How can a binder cover a surface where oily side chains lie beside charged and polar ones? Burying the first kind is favorable, while the others give up their water only at a cost. A nanobody (VHH) meets that problem on the helices and strands of this target, a Roadblock/LAMTOR2 domain-containing protein from Pleurotus.

Target sequence: MSTPEIDHTLSLLSSHRTVLGYVVLSRGHPHGIVRQSGVIFDGEHGRKYAIAIGKIMESVQSSLEDLSDDPNGGDEVRFLRIRTKRHEIMVSPDDKYLLAVLHDPAS

Starting nanobody: QLQLVESGGGLVQAGGSMRLSCAASGSIINYAMGWHRQAPGKQRELVAAILFGFTNYDDSVKGRFTISRDNTKNTVYLQMNSLKVEDTAVYYCARKVGLLSGDYYWGQGTQVTVSS

This is the structural model for those sequences.
Amino acid sequence: MSTPEIDHTLSLLSSHRTVLGYVVLSRGHPHGIVRQSGVIFDGEHGRKYAIAIGKIMESVQSSLEDLSDDPNGGDEVRFLRIRTKRHEIMVSPDDKYLLAVLHDPAS
Amino acid sequence: QLQLVESGGGLVQAGGSMRLSCAASGSIINYAMGWHRQAPGKQRELVAAILFGFTNYDDSVKGRFTISRDNTKNTVYLQMNSLKVEDTAVYYCARKVGLLSGDYYWGQGTQVTVSS
Repeated sequence: MSTPEIDHTLSLLSSHRTVLGYVVLSRGHPHGIVRQSGVIFDGEHGRKYAIAIGKIMESVQSSLEDLSDDPNGGDEVRFLRIRTKRHEIMVSPDDKYLLAVLHDPAS
Repeated sequence: QLQLVESGGGLVQAGGSMRLSCAASGSIINYAMGWHRQAPGKQRELVAAILFGFTNYDDSVKGRFTISRDNTKNTVYLQMNSLKVEDTAVYYCARKVGLLSGDYYWGQGTQVTVSS
């Protein structure tokens, strides 16, 4: 299922040739896949990839919260970028979704 | 709540260049940002958009306009080259309300006038 808001932003990503794929996850537990594009996210491999992205985001958020001395003012991860030898993964949350984009960073 | 302040507009001769800036009062790194324009008697139209490092342009401005951003300054730019009289409009900076929202926060606009 898609909404007009999701389709508009995802269309921007799809228009860029260096984007290898994306996945949109719900923010619940467990994270559900709301939308995906790109062969890297297809099938069982894609499901494992999405789960891994969710785990990575949760680990980063938890670790940063553990550093906070302010129980009411903990920091919130807004953007995570992971460069590997093959590509780059960008992960960004909002209230409803977690967006992950896989792209080739070569110019 | 979020404030967007455009600057850099004005009068320019056809063939000239101009750079617009949009300063945001909060982080822009994880939001789609864009420039829209509204010419007299026309509907507001998207000119350029940027999300993370990915850009998209209206066909009428491709090759002439460049959107960019500086996340450390929370600022989005529109470099406009080879300006035409048809580019005359009020230019608005916009940020998506949420990462995947259909709604925008809007700036107050800056006038760009291209004279022949």

Every structure and binding outcome here is a computed prediction, and none is measured. Numbering runs sequentially along each chain, with no antibody scheme. All mutations are in the binder, and each mutant is built on and compared with the reference, the best design so far.

## Mutant 1

Q: Do F54S, L100Y and S101R reduce binding to the target?

A: Yes, predicted binding falls sharply, so the starting design remains the reference. There, F54 in CDR2 lies against target L13, H16, V19, M90 and H103, and L100 in CDR3 against target I6, T9, V24 and Y97. Binder S101 only grazes target E5. The mutant cannot be placed reliably. Disturbing two largely nonpolar patches is a plausible cause, though no single mutation can be blamed.

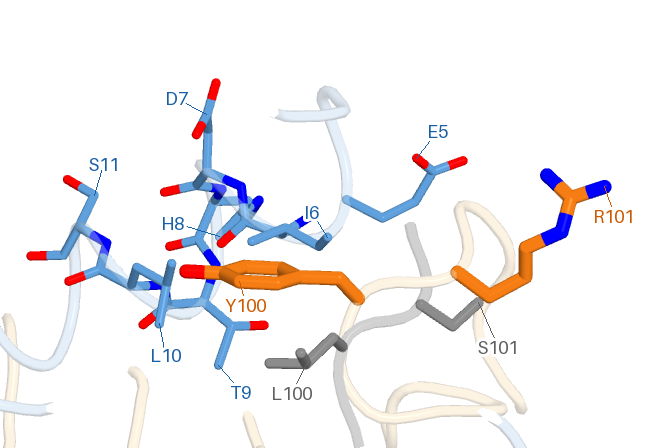
L100Y and S101R, overlaid on the reference pose near target E5 to S11, with old side chains gray, new ones orange and target residues blue. The close-ups each come from a single predicted structure, whose polar contacts are dashed; some don't hold up in repeat predictions, and the text doesn't count them.

## Mutant 2

Q: Would G53E, N56S and Y104D strengthen the binder's grip?

A: No, predicted binding stays roughly where it was, and none is kept. In CDR2, E53 gains a salt bridge to target R81 but also approaches target E88, while S56 loosens the contact with target L12. In CDR3, D104 sits near another acid, target E5. Gains and losses may cancel.

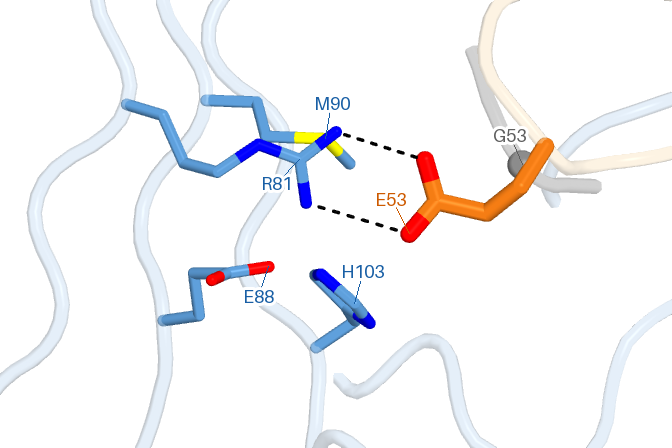
G53E with target R81, E88, M90 and H103.

## Mutant 3

Q: Briefly: L51Y, F54M and L100Q, and binding?

A: They impair predicted binding greatly and are dropped. In the reference, binder L51 rests on target L12 and L13, adding to the nonpolar contacts of F54 and L100. With all three replaced, no dependable pose emerges. Altered shape and added polarity probably spoil the fit.

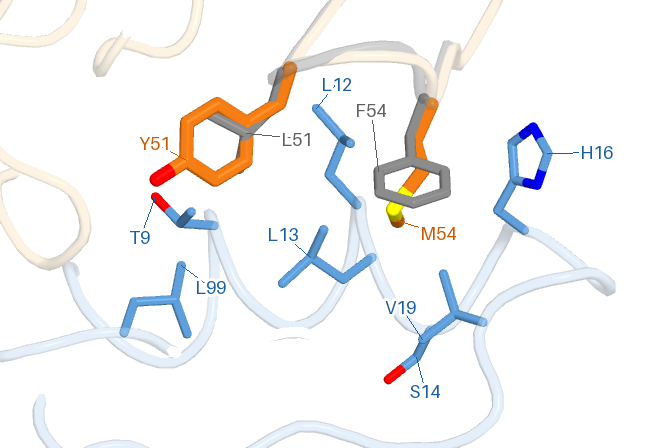
F54M and L51Y, overlaid on the reference pose near target L12, L13, H16 and V19.

## Mutant 4

Q: Do G53E, N56K and K96P reduce binding?

A: No, they increase predicted binding, and this mutant becomes the reference. Where glycine has no steady contact, E53 forms a salt bridge with target R81 and a hydrogen bond with H103, despite nearby E88. K56 keeps the contact with target L12 and adds a hydrogen bond to S11. P96 in CDR3 gives up faint contacts with target H8 and T9.

Elsewhere, binder N30, Y31 and L99 gain contacts with target S92, D94 and Y97 respectively, while F52 loses target L99. The credit cannot be divided, and in mutant 2 the same salt bridge accompanies no net gain.

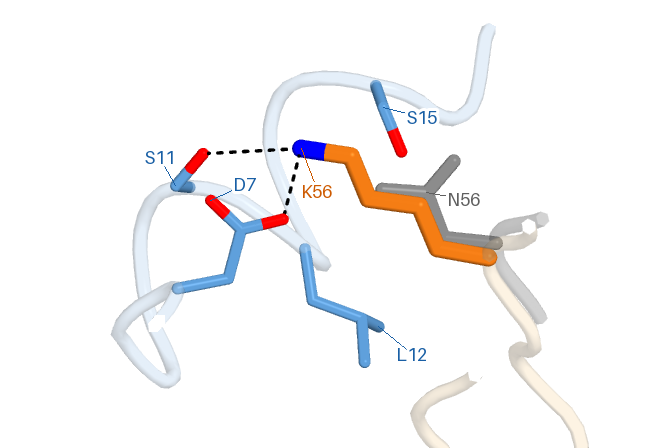
N56K with target D7, S11, L12 and S15.

## Mutant 5

Q: Would A32S tighten the hold on the target?

A: No, modelled binding is about the same, so alanine stays. This CDR1 residue touches target T9 either way. Serine's hydroxyl adds a hydrogen bond to it, but binder N30 loses one to the backbone of target R78, which may even the balance.

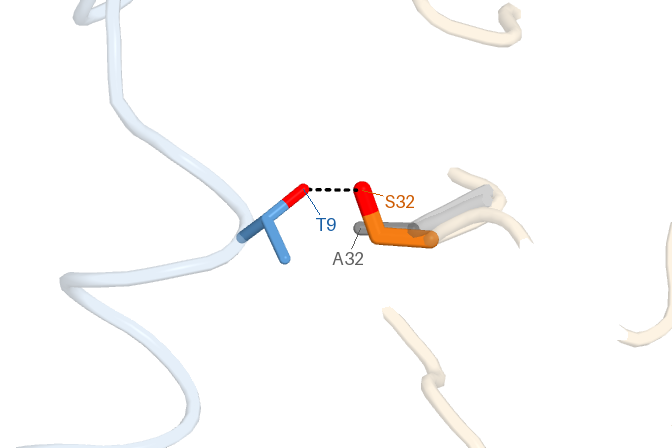
A32S beside target T9.

## Mutant 6

Q: In short, what does L99T do to binding?

A: It impairs predicted binding and is not kept. Binder L99, in CDR3, leans on target Y97 and the target's own L99, and its backbone hydrogen-bonds to target D94. Threonine keeps that bond and adds another to D94, but loses both nonpolar contacts, and binder L100 leaves target L10. The extra hydrogen bond apparently cannot repay the lost packing.

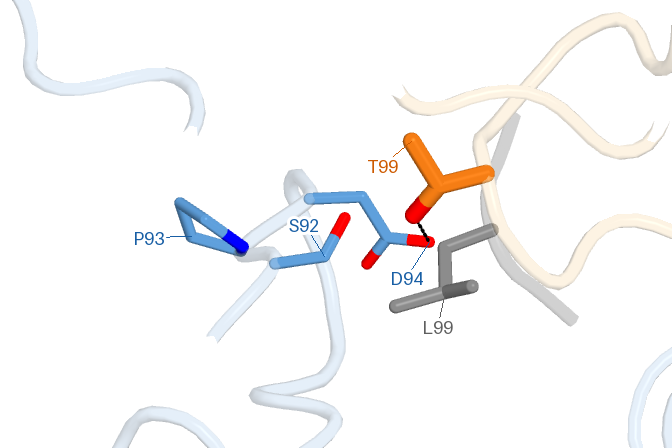
L99T near target S92, P93 and D94, with the reference overlaid on the new pose.

## Mutant 7

Q: Does L99I reduce binding?

A: No, predicted binding holds, and the reference is unchanged. Isoleucine preserves the backbone bond to target D94 and lies against target P93, D94, Y97 and L99, although binder N30 loses hydrogen bonds to target R78 and S92. Isoleucine branches like threonine, so threonine's trouble is more likely its shortness or polarity.

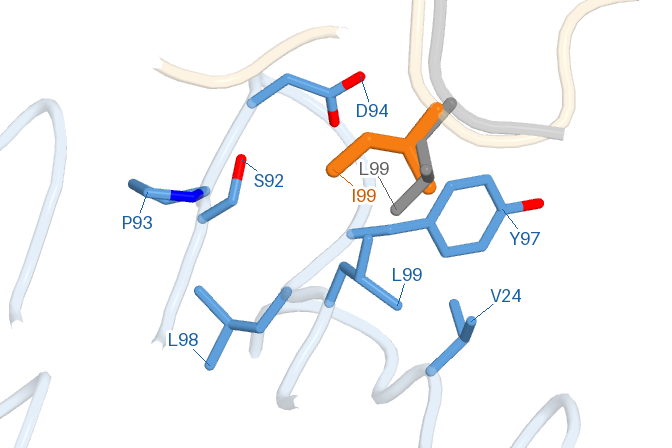
L99I with target P93, D94, Y97 and L99.

## Mutant 8

Q: Would T55R, L99V and Y104R strengthen the grip?

A: No, they weaken the predicted grip and are discarded. R55 simply retains a backbone hydrogen bond to target H16, and R104 gains a salt bridge to target E5. V99 still touches target L99 but no longer Y97, and binder N30 loses hydrogen bonds. A short side chain at 99 would fit the threonine result, though valine is not tested alone.

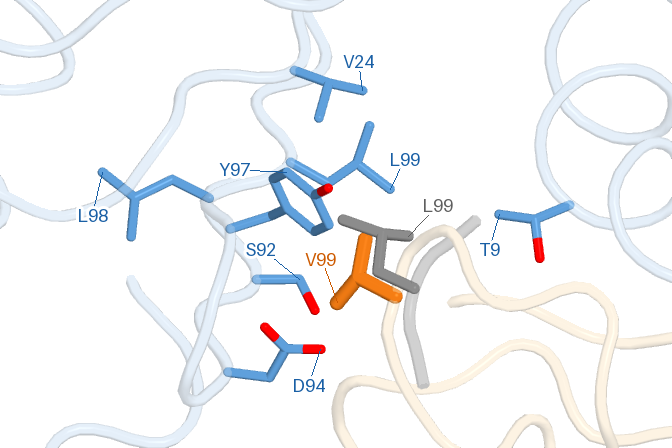
L99V with target S92, D94, Y97 and L99.

## Mutant 9

Q: Briefly: N30L and binding?

A: No clear effect is predicted, so the reference stands. In CDR1, N30 hydrogen-bonds to target S92 and the backbones of R78 and P93. Leucine trades those bonds for packing against target S92, P93 and D94, with mixed gains and losses elsewhere. Asparagine's bonds therefore look replaceable, perhaps because they barely improve on bonds to water.

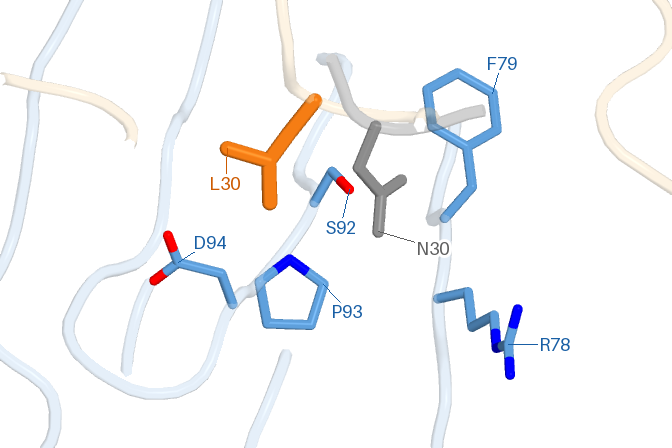
N30L with target R78, S92, P93 and D94.

## Mutant 10

Q: Do A32L, F54V and T55L reduce binding?

A: Yes, computed binding drops steeply, and none is retained. L32 reaches target H8 as well as T9, but L55 loses the backbone bond to target H16. V54 touches only target L12 and H16, abandoning L13, V19, M90 and H103. Valine seems too small to stand in for the ring, though the other mutations may contribute.

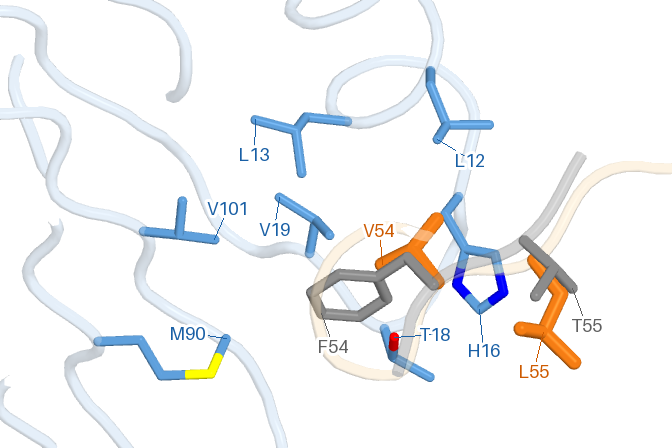
F54V and T55L with target L12, L13, H16, V19 and M90.

## Mutant 11

Q: Would L51D, E53Y and F54L make the binder hold more firmly?

A: No, the predicted hold is far weaker, and the reference stays. With no trustworthy pose, the reasons are inferred from the old contacts. D51 would bring charge against target L12 and L13, Y53 cannot form the salt bridge to target R81, and L54 offers less surface than phenylalanine.

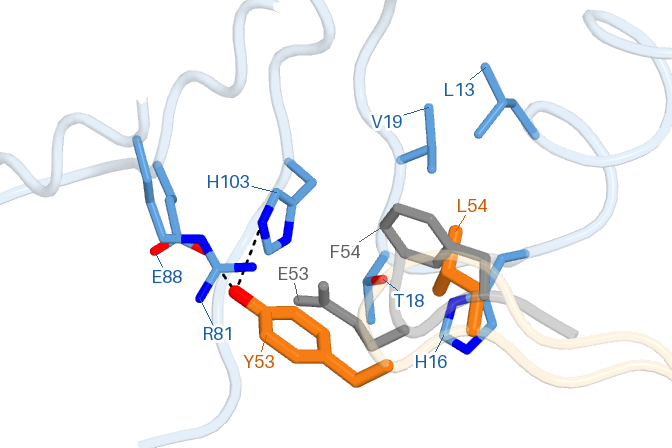
F54L and E53Y with target L13, H16, R81, E88 and H103.

## Mutant 12

Q: In brief, how does F54T affect binding?

A: It severely impairs predicted binding and is rejected. This mutation alone leaves the binder without a reliable pose. Phenylalanine spans from target L13 on a helix to M90 and H103 on the strands, a gap that small, polar threonine probably cannot fill. Losing the ring could likewise explain much of the damage in mutants 1, 3, 10 and 11.

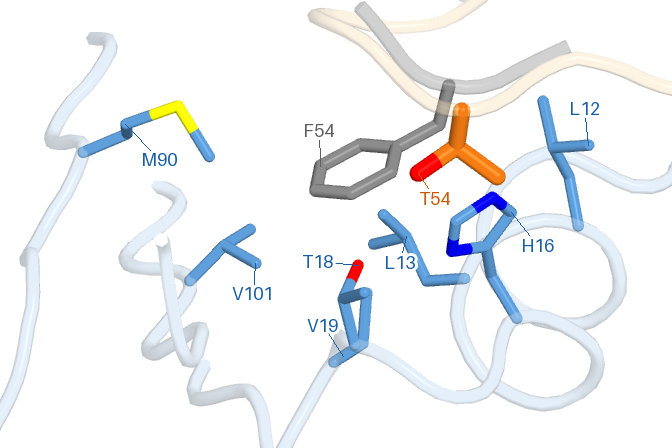
F54T with target L12, L13, H16, V19 and M90.

## Mutant 13

Q: Do S27A, N30S and L99K reduce binding?

A: Yes, predicted binding is much lower, and none carries forward. A27 just brushes target R78, and S30 keeps hydrogen bonds to target R78 and S92. K99 bonds to target S92, P93 and D94 but leaves Y97 and L99, and binder Y31, F52 and L100 each lose some packing. As with threonine, polar contacts at 99 seem a poor substitute, though lysine's share is not isolated.

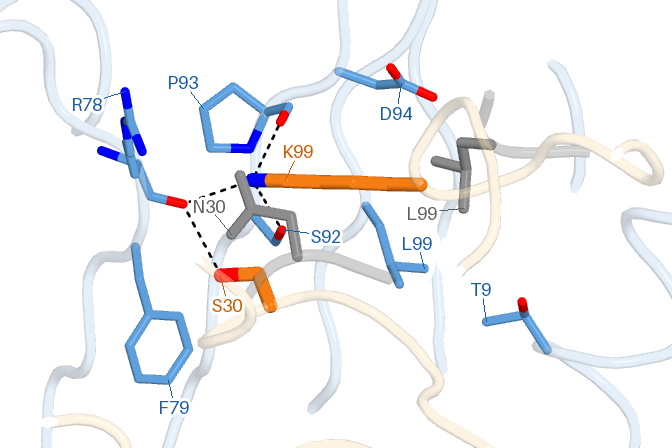
L99K and N30S with target R78, S92, P93, D94 and L99.

## Mutant 14

Q: Would N30G strengthen the binder's grip?

A: Yes, it strengthens predicted binding, and this mutant becomes the reference. Glycine gives up asparagine's hydrogen bonds and only skims target S92 and L99, while binder L100 gains contact with target R35. These contacts do not readily explain the gain. Glycine may let the loop relax, or avoid the cost of burying a polar group.

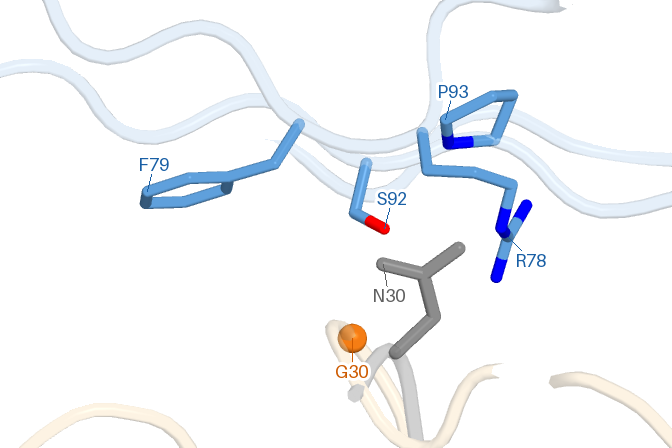
N30G with target R78, F79, S92 and P93.

## Mutant 15

Q: Briefly: F52L and binding?

A: It impairs modelled binding, so phenylalanine stays. In CDR2, F52 covers target F79, M90, S92, L99 and V101. Leucine keeps F79, M90 and V101 but misses the others, which suggests that this mostly nonpolar surface suits a broad, flat ring.

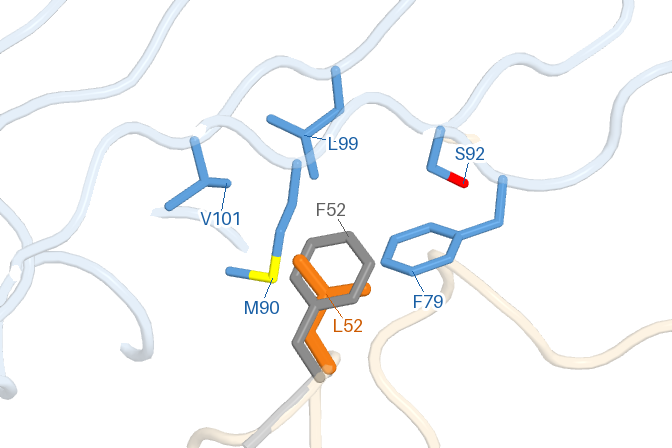
F52L with target F79, M90, S92, L99 and V101.

## Mutant 16

Q: Does D103N reduce binding?

A: No, binding is predicted to hold, and the mutation is not adopted. Neither side chain at this CDR3 position makes lasting contact with the target, which is probably why removing the charge matters little.

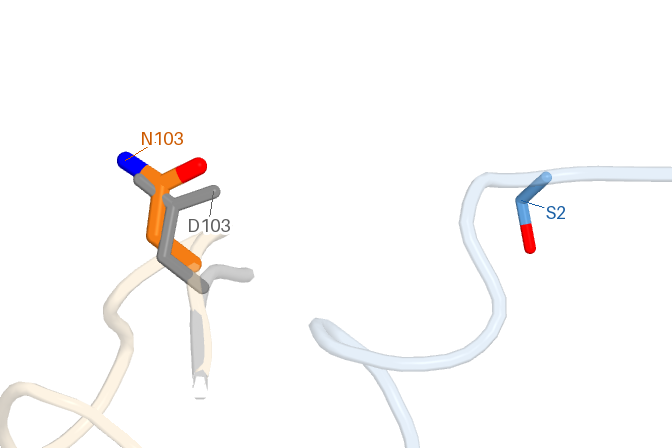
D103N with target S2.

## What the target wants

The best design is mutant 14, which carries N30G, G53E, N56K and K96P. It is predicted to bind far better than the starting nanobody, with moderate confidence in the modelled interface.

Final nanobody: QLQLVESGGGLVQAGGSMRLSCAASGSIIGYAMGWHRQAPGKQRELVAAILFEFTKYDDSVKGRFTISRDNTKNTVYLQMNSLKVEDTAVYYCARPVGLLSGDYYWGQGTQVTVSS

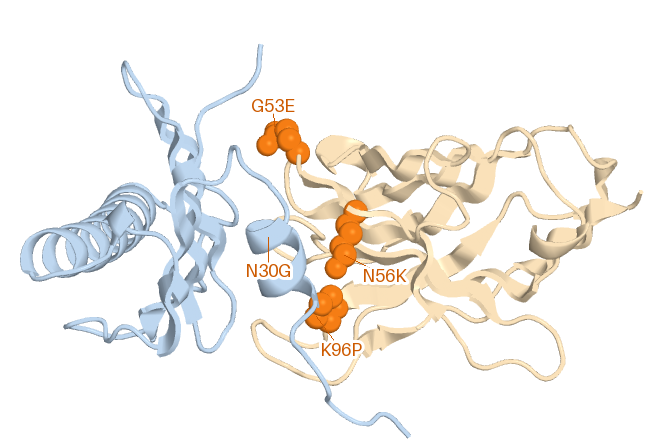
The final complex, with the target pale blue, the binder pale orange and side chains that differ from the start as orange spheres.

The predictions favor a nonpolar core built on the binder's aromatic rings. F54 bridges target L13, H16, V19, M90 and H103, and every mutant that replaces it fares far worse. F52 covers the neighboring surface around target F79 and V101. Binder position 99 suits leucine or isoleucine, both of which reach target Y97 and L99. Binder L51 and L100 extend the core, though they are changed only together with F54, so their own importance is uncertain.

Around that core, the predictions favor glycine at binder position 30 and, as a set, E53 facing target R81, K56 reaching target S11, and P96. They argue against shrinking either ring or putting a short or polar side chain at 99. In these models, an added hydrogen bond or salt bridge does not by itself promise tighter binding, especially when nonpolar packing is lost along the way.